Researcher: Let's start with the two sequences. The target is the single-stranded DNA-binding protein from Streptomyces zhihengii, possibly only one domain of it.
Target: MNDTLVTVVGNVATNVEYRDTAAGGMARFRFAVQSRRWDRTSGNWTDGPTSFYTVFAWRSLAANLAASVSVGEPLVVHGRLKVREEDGDGRRRTYVDIDALAAGHDLTRGTAAFRRAPRPEAQVSARQESADGAEQGDPGVGASSPQPRCNAKS
Starting binder, 92 residues: MRRRFTRRQRRALMREALRRFFAKKSSSKDVKAILDALSKAQGYNIAGVTFKLSAEEDDGEIFFRFSFEEGGQEFTVYFSLEVAKELIDAAR

Predicted starting complex, target first:
Amino acid sequence: MNDTLVTVVGNVATNVEYRDTAAGGMARFRFAVQSRRWDRTSGNWTDGPTSFYTVFAWRSLAANLAASVSVGEPLVVHGRLKVREEDGDGRRRTYVDIDALAAGHDLTRGTAAFRRAPRPEAQVSARQESADGAEQGDPGVGASSPQPRCNAKS
Amino acid sequence: MRRRFTRRQRRALMREALRRFFAKKSSSKDVKAILDALSKAQGYNIAGVTFKLSAEEDDGEIFFRFSFEEGGQEFTVYFSLEVAKELIDAAR
């Protein structure tokens, strides 16, 4: 695949939208990247143009981003760049999207606390049965009562 | 001795700058009026630190630019008009 891969550093400019889709979770947010320019007149680096991207993330990365970042937070985003132009009503617009492959907080601007994401697979993991491979102990085991705490009146 | 602001502190500072800006103007819903008013950055001093607020447009959307210097580094945050409204309306 000959996708254009980019790594950009900027800040989250909107709330992170999260939703479930047929392909799994999806997250979307606007991302602002300010460039620097060497100003020969002043002999200093100065502000250059700002680029605004739309970052998309999928599946577990989407959920982790939605749980981890808020507006204003500095990120490093690595992903596939897509540039599209649309003509409409005598106006041409350029949309720049990044399908994120990885993202993290930019630690040149602050600190971050890492927490390993829990697996949201209670049912899926149980069906995979990685621990025992078969479901002989059928959960509807009326045959061998696990325990009498049905106690009670329930 | 100044340190990085926390997320909560940064939101509070952005909210105060926005409140001061909009207190000087009747709350305009006109995108062009906002862009004109912030075509030159507005300076605010909050807690002894000078902050700047300006605005840009991308894809028909307004983004505010909020910046300040901390330890010789300029920190800049962009956020949408929707986020700005949430910040002002939040009584937190």
């Amino acid at each position: 695949m000959n996708d254009t891969l980019v790594t950009v550093v900027g800040n989250v400019a909107t709330n992170v939208e999260y939703r479930d889709t047929a392909a799994g979770g999806m997250a979307r947010f606007r991302f602002a990247v300010q460039s620097r320019r060497w100003d020969r007149t002043s002999g200093n680096w100065t502000d250059g143009p700002t680029s605004f991207y739309t970052v998309f993330a999928w599946r577990s990365l989407a959920a982790n981003l939605a749980a981890s970042v808020s507006v204003g937070e500095p990120l490093v985003v690595h992903g596939r760049l897509k540039v599209r132009e649309e003509d409409g009503d005598g106006r041409r617009r350029t949309y720049v999207d990044i399908d994120a492959l990885a993202a993290g907080h930019d630690l040149t601007r602050g600190t971050a606390a890492f927490r390993r994401a829990p697996r949201p697979e209670a049912q899926v993991s149980a069906r995979q049965e990685s621990a025992d491979g078969a479901e002989q102990g059928d959960p509807g085991v009326g045959a061998s009562s696990p325990q009498p705490r049905c106690n009670a009146k329930s | 001795m100044r340190r990085r602001f926390t997320r909560r502190q940064r939101r509070a500072l952005m909210r105060e700058a926005l409140r001061r800006f909009f207190a000087k103007k009747s709350s305009s819903k006109d995108v062009k009026a906002i862009l004109d008013a912030l075509s030159k950055a507005q300076g605010y001093n909050i807690a002894g630190v000078t902050f700047k607020l300006s605005a840009e447009e991308d894809d028909g959307e307004i983004f505010f630019r909020f910046s300040f210097e901390e330890g010789g580094q300029e920190f800049t945050v962009y956020f949408s008009l929707e986020v700005a409204k949430e910040l002002i309306d939040a009584a937190r």
What does the site on the target look like?

Modeller: It is mostly strands: N11 and V12, R30 to R36, D47 to F52, G72 and E73, and R93 to Y95. Loops add A13, T14, N15, V71, T108 and R109. So a greasy patch around F52, A32, A13 and V71 sits among arginines, with D47 and E73 as the acidic spots. Everything here, structures and binding effects alike, is computed rather than measured, and may be mistaken.

Researcher: The first step makes three changes: F to I at position 63, Q to K at 73 and F to Y at 79. Would the binder hold the target more firmly?

Modeller: No, far less firmly, by the prediction; the parent stays. In the parent, the binder's F63, on strand 3, lies against the target's A13, R30 and F52, while Q73 and F79 make only slight contacts. With all three changes, the model can't settle on a way for the binder to dock. Losing the ring at 63 may matter, but the step can't separate the three.

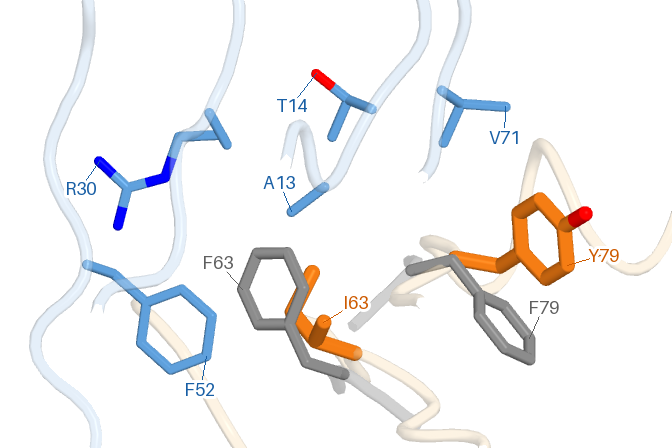
F to I at position 63 and F to Y at 79, near the target's A13, T14, R30, F52 and V71; old side chains are gray, new ones orange and target residues blue. Dashes in these pictures mark polar contacts in a single prediction; the text follows the consensus of the predictions, so the two can differ.

Researcher: Next, Y to Q at position 78, alone. Does that push the predicted affinity up or down?

Modeller: Down, and by a lot, so the parent stands. Y78, on strand 4, rests on the target's A32, T50 and F52, and its side chain hydrogen-bonds Q34 and T50. Its backbone also bonds N11. With Q78 the docking is no longer predicted with confidence. Glutamine can still hydrogen-bond, so the likely loss is the broad aromatic face.

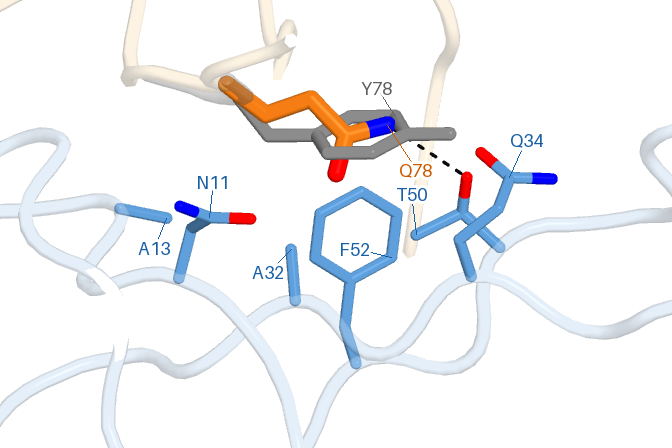
Y to Q at position 78, with the target's N11, A13, A32, Q34, T50 and F52.

Researcher: Say what this trio does to the interaction: F to Y at 75, Y to Q at 78 and E to Q at 86.

Modeller: It loosens it greatly, according to the model, and the parent is kept. F75 lies against the target's R109, and E86, on helix 3, hydrogen-bonds N15. The trio leaves no dependable docked pose. Q78 alone already has that effect, so it probably suffices here; what the other two changes do stays hidden.

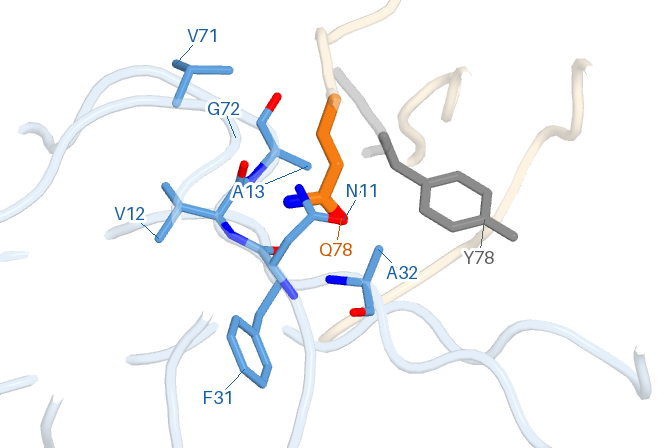
Y to Q at position 78, laid onto the earlier design's pose, near the target's N11, V12, A13, F31, A32, V71 and G72.

Researcher: Now R to S at position 4, D to S at 59 and E to K at 61. A firmer hold?

Modeller: No, a less firm one is predicted, and the parent stays. E61, on strand 3, forms a salt bridge with the target's R30; K61 has no lasting contact. S4 gives up slight touches on R109, G110 and T111. There are gains: the backbone of S59 bonds R93, and the binder's R7 reaches the backbone of S68. A lysine facing an arginine is a plausible culprit, though the changes came together.

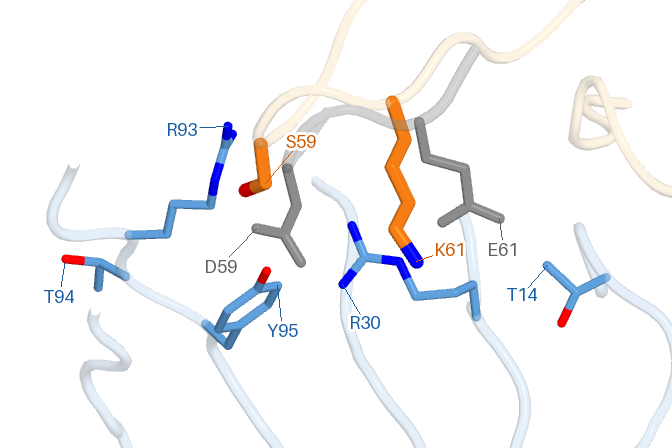
D to S at position 59 and E to K at 61, with the target's T14, R30, R93, T94 and Y95.

Researcher: F to L at position 63, by itself: is the predicted affinity up or down?

Modeller: Down, by a wide margin; the parent is unchanged. F63 covers the target's A13, R30 and F52, and with L63 the confident docking disappears. Leucine is greasy too, so greasiness alone seems not to be enough. The flat aromatic ring is probably what this spot needs.

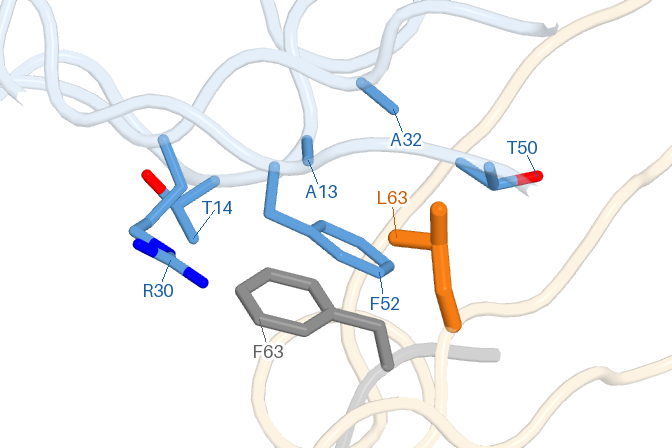
F to L at position 63, with the target's A13, T14, R30, A32, T50 and F52.

Researcher: What do D to P at 58, E to R at 61 and E to A at 74 do to the interaction?

Modeller: They loosen it, the model says, so the parent remains. D58, on strand 2, and E61 both pair with the target's R30. P58 keeps only its contact with F52, and R61 now sets like charge beside R30. A74 removes an acid that sat near D47. The binder's D59 picks up a bridge to R30 and F63 gains T14, yet the set still ranks lower. Swapping acids for a positive charge beside R30 is a likely reason.

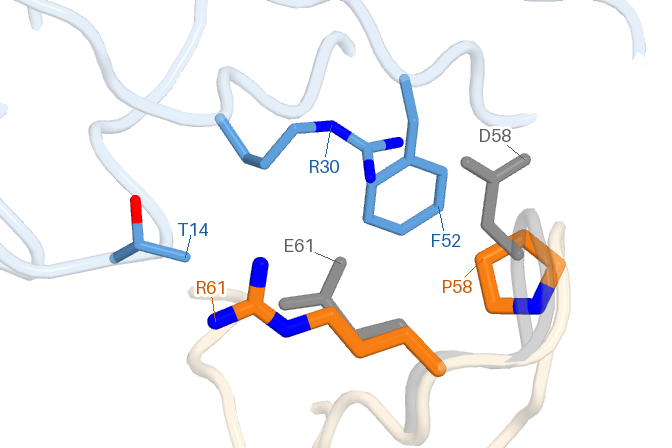
D to P at position 58 and E to R at 61, with the target's T14, R30 and F52.

Researcher: F to M at 63, E to D at 74 and V to S at 77. Does the binder hold on better?

Modeller: No, far worse, by prediction, and the parent stands. F63 has the contacts already described, E74 sits near the like-charged D47, and V77, on strand 4, touches the target's G72. No trustworthy pose survives the trio. Methionine also lacks a ring, which fits the leucine result, but the share of S77 is unknown.

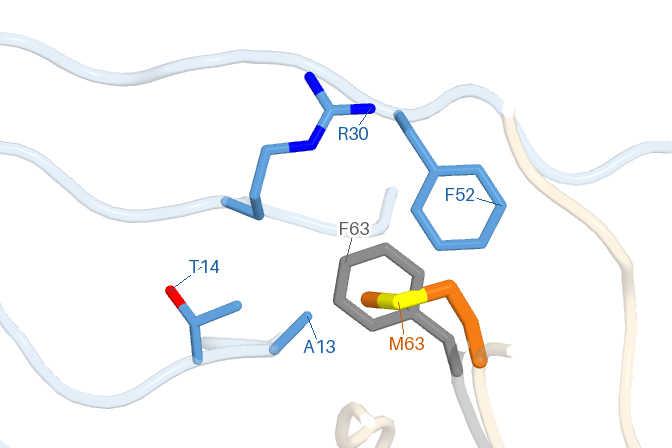
F to M at position 63, with the target's A13, T14, R30 and F52.

Researcher: E to I at position 56, alone. Which way does the predicted affinity go?

Modeller: Up, plainly. E56, on strand 2, only grazes the target's T50 and F52, whereas I56 settles firmly against F52. A greasy side chain probably suits that aromatic neighbour better than a charged one. This design becomes the parent, so I56 is carried forward.

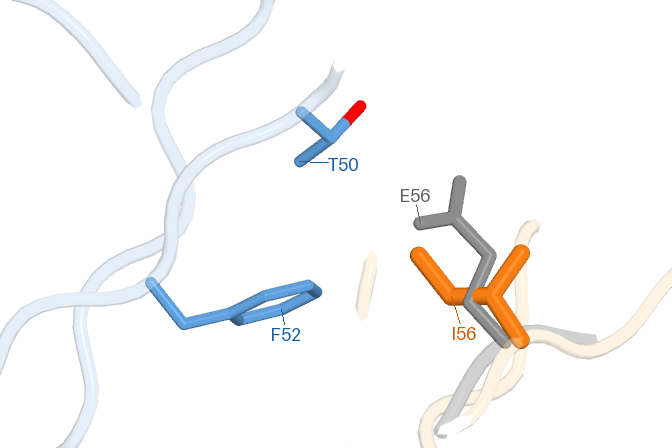
E to I at position 56, with the target's T50 and F52.

Researcher: On that new parent, what do D to N at 59, E to K at 74 and V to I at 77 do?

Modeller: Nothing notable; the predicted interaction holds, and the parent stays. N59 does more than D59, which only brushes R93: it lies on the target's R93 and Y95 and its side chain bonds the backbone of T94. K74 turns a like-charge clash with D47 into a salt bridge, and I77 keeps the contact with G72. The contacts don't explain why these gains bring no overall improvement.

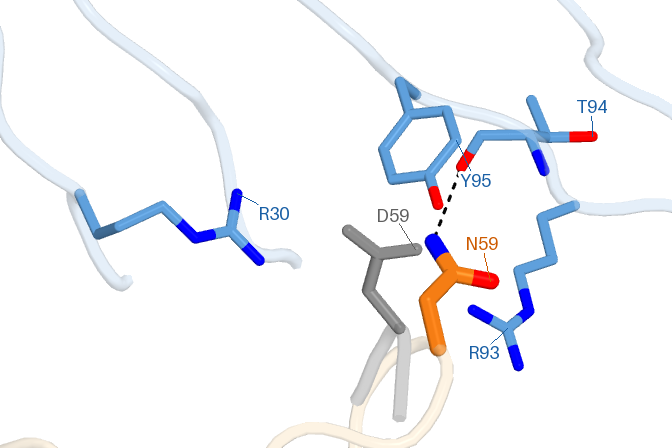
D to N at position 59, with the target's R30, R93, T94 and Y95.

Researcher: E to L at 61, F to L at 63 and S to H at 80. A firmer grip?

Modeller: No, a far weaker one is expected; the parent is retained. The parent has E61 bridging R30, F63 in the greasy patch, and S80 pairing backbone to backbone with the target's A13. The trio has no confident docking. L63 alone did the same on the earlier parent, so it may account for this, leaving L61 and H80 unjudged.

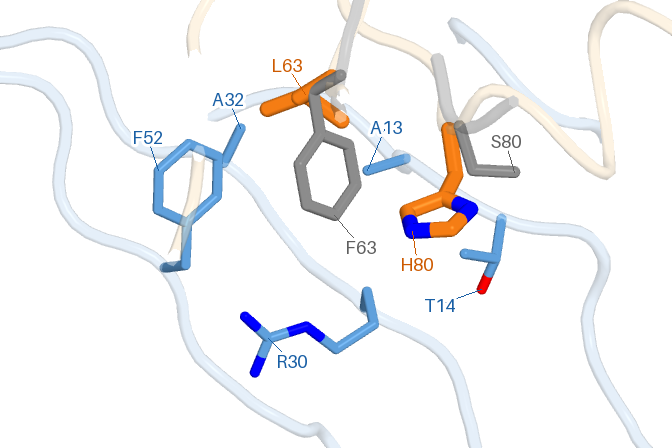
F to L at position 63 and S to H at 80, with the target's A13, T14, R30, A32 and F52.

Researcher: S to F at 26, V to N at 77 and V to A at 83. Predicted affinity up or down?

Modeller: Sharply down, and the parent stands. S26 lies in a loop away from the target. V77 touches G72, and V83, on helix 3, rests on the target's T14 and V71. After the changes, the docking can't be placed reliably. N77 is more polar and A83 smaller, so both may weaken greasy contacts, but nothing here separates them.

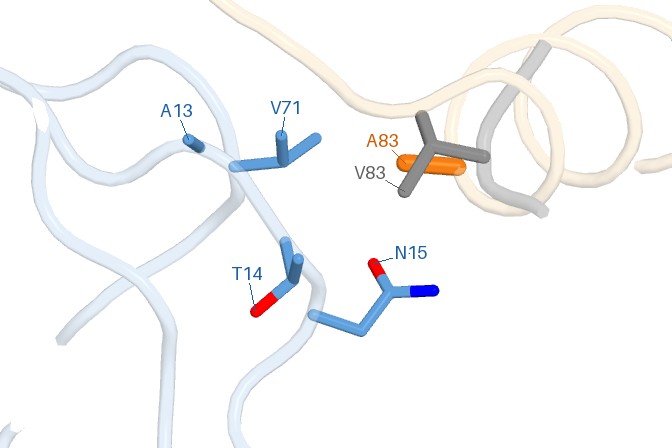
V to A at position 83, with the target's A13, T14, N15 and V71.

Researcher: Say what D to N at 59, S to R at 67 and Y to F at 78 do to the interaction.

Modeller: They tighten it, by a plain margin in the prediction. N59 again lies on R93 and Y95 and bonds the backbone of T94. R67, on strand 3, bridges the target's D47, despite R36 being close by. F78 gives up the side-chain bonds to Q34 and T50 but keeps its greasy contacts, adds N11, and retains its backbone bond there. The binder's R65 also bonds Q34. The new contacts may outweigh the lost ones, but the credit is shared. All three changes join I56 in the new parent.

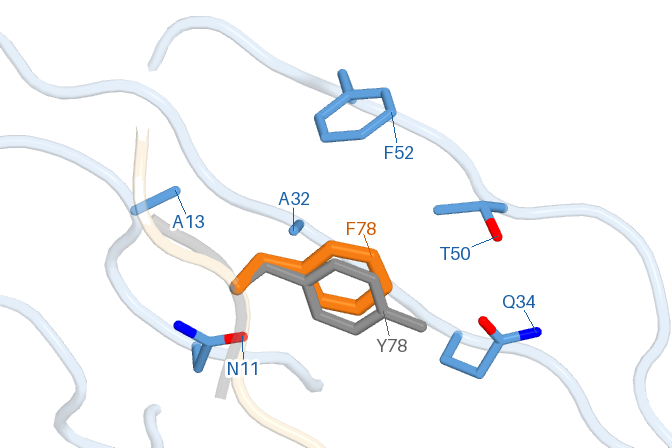
Y to F at position 78, with the target's N11, A13, A32, Q34, T50 and F52.

Researcher: From there, L to K at position 18, alone. Does the binder hold more firmly?

Modeller: No, less firmly, the model suggests; the parent stays. Position 18, on helix 1, has no lasting target contact either way. What disappears is the salt bridge between the binder's R7, on the same helix, and the target's E73. A charge in place of a greasy side chain may disturb the helix, though the contacts can't confirm that.

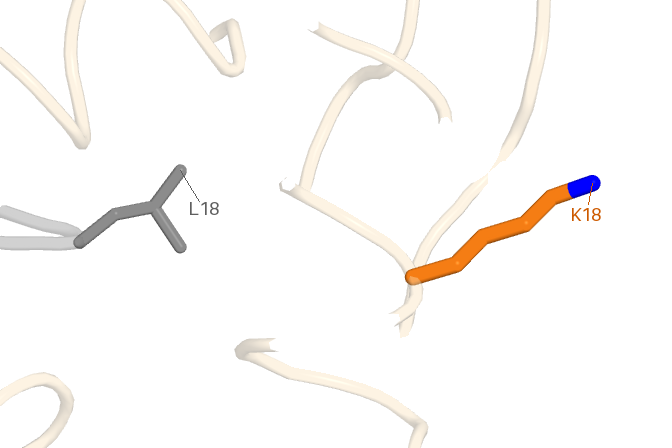
L to K at position 18, with the old binder laid onto the new pose; no target residue is close enough to be drawn.

Researcher: Q to G at position 73. Up or down?

Modeller: Neither, it seems; the predicted affinity is about the same, and the parent is kept. Q73, on strand 4, just touches the target's T108 and R109, and G73 lacks even that. So little contact was there that little was probably at stake.

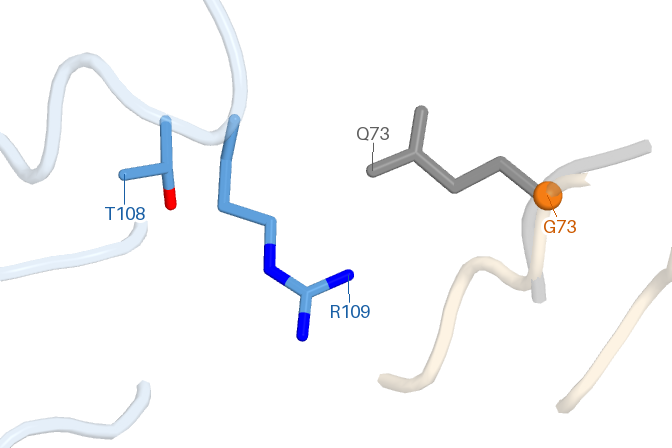
Q to G at position 73, with the target's T108 and R109.

Researcher: What about L to K at 18, V to A at 31 and V to F at 77?

Modeller: Together they loosen the predicted interaction badly, so the parent stands. F77 lies more fully on the target's G72, but the whole pose shifts. R7 loses E73, and F78 loses its backbone bond to N11, though the backbone of T76 gains one. K18 was unfavorable alone; the bulk of F77 may add to the trouble. A31, like V31, stays clear of the target.

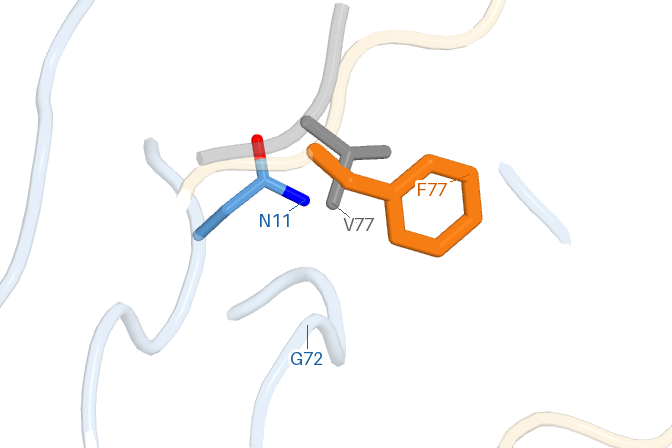
V to F at position 77, with the target's N11 and G72.

Researcher: Y to R at 44, F to P at 75 and V to F at 83. A firmer hold?

Modeller: No, a weaker one, by prediction, and the parent remains. Position 44 is away from the target, and P75 grazes R109 just as F75 does. F83 keeps V71 but loses T14. The larger ring may fit less well there, though R44 and P75 could also be to blame.

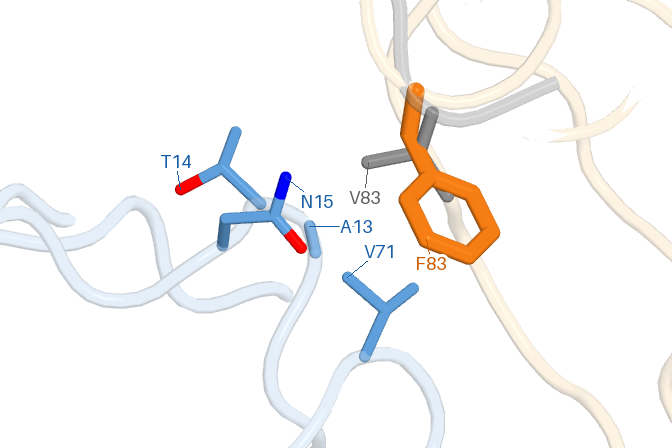
V to F at position 83, with the target's A13, T14, N15 and V71.

Researcher: And F to E at 21, D to E at 36 and V to F at 83: predicted affinity up or down?

Modeller: Down, and the parent is unchanged. F83 once more keeps V71 and loses T14, and the bridge from R7 to E73 goes too. Positions 21 and 36 don't touch the target. Size at 83 is again a possible reason, but E21 puts a charge where a greasy ring was, so the cause stays open.

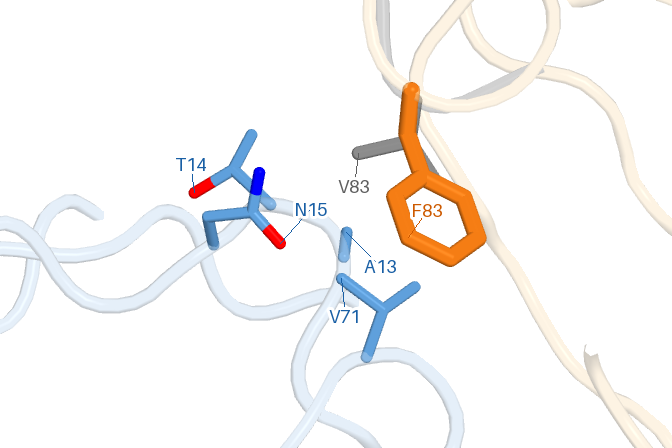
V to F at position 83, with the target's A13, T14, N15 and V71.

Researcher: So which design comes out best overall?

Modeller: The parent carrying I56, N59, R67 and F78, which is predicted to bind far better than the starting design.
Final binder: MRRRFTRRQRRALMREALRRFFAKKSSSKDVKAILDALSKAQGYNIAGVTFKLSAIEDNGEIFFRFRFEEGGQEFTVFFSLEVAKELIDAAR

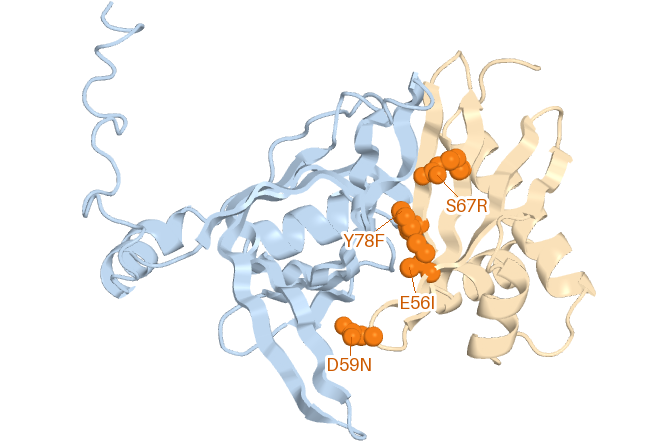
The whole final complex, target pale blue and binder pale orange, with the side chains that differ from the start as orange spheres.

Researcher: What does this target want from a binder?

Modeller: The predictions favor an aromatic core. Position 63 wants phenylalanine: leucine fails alone, and isoleucine and methionine fail in company. Position 78 accepts tyrosine or phenylalanine but not glutamine. Beside them, a greasy side chain at 56 suits the target's F52.

Around that core, charges should be matched. Acids at 58 and 61 face R30, and the sets that put lysine or arginine at 61 rank lower, though never in isolation. R7 pairs with E73, a bridge missing from three of the weaker designs. R67 reaches D47 and N59 reaches the R93 to Y95 strand; both sit in the best design, but neither is proven alone.

At 83, valine looks safest, since alanine and phenylalanine appear only in losing sets. At 77, valine or isoleucine is tolerated, while serine, asparagine and phenylalanine occur only in sets that fare far worse. Position 73 matters little, as glycine shows. And avoid lysine at 18: even a position that never touches the target can cost predicted binding.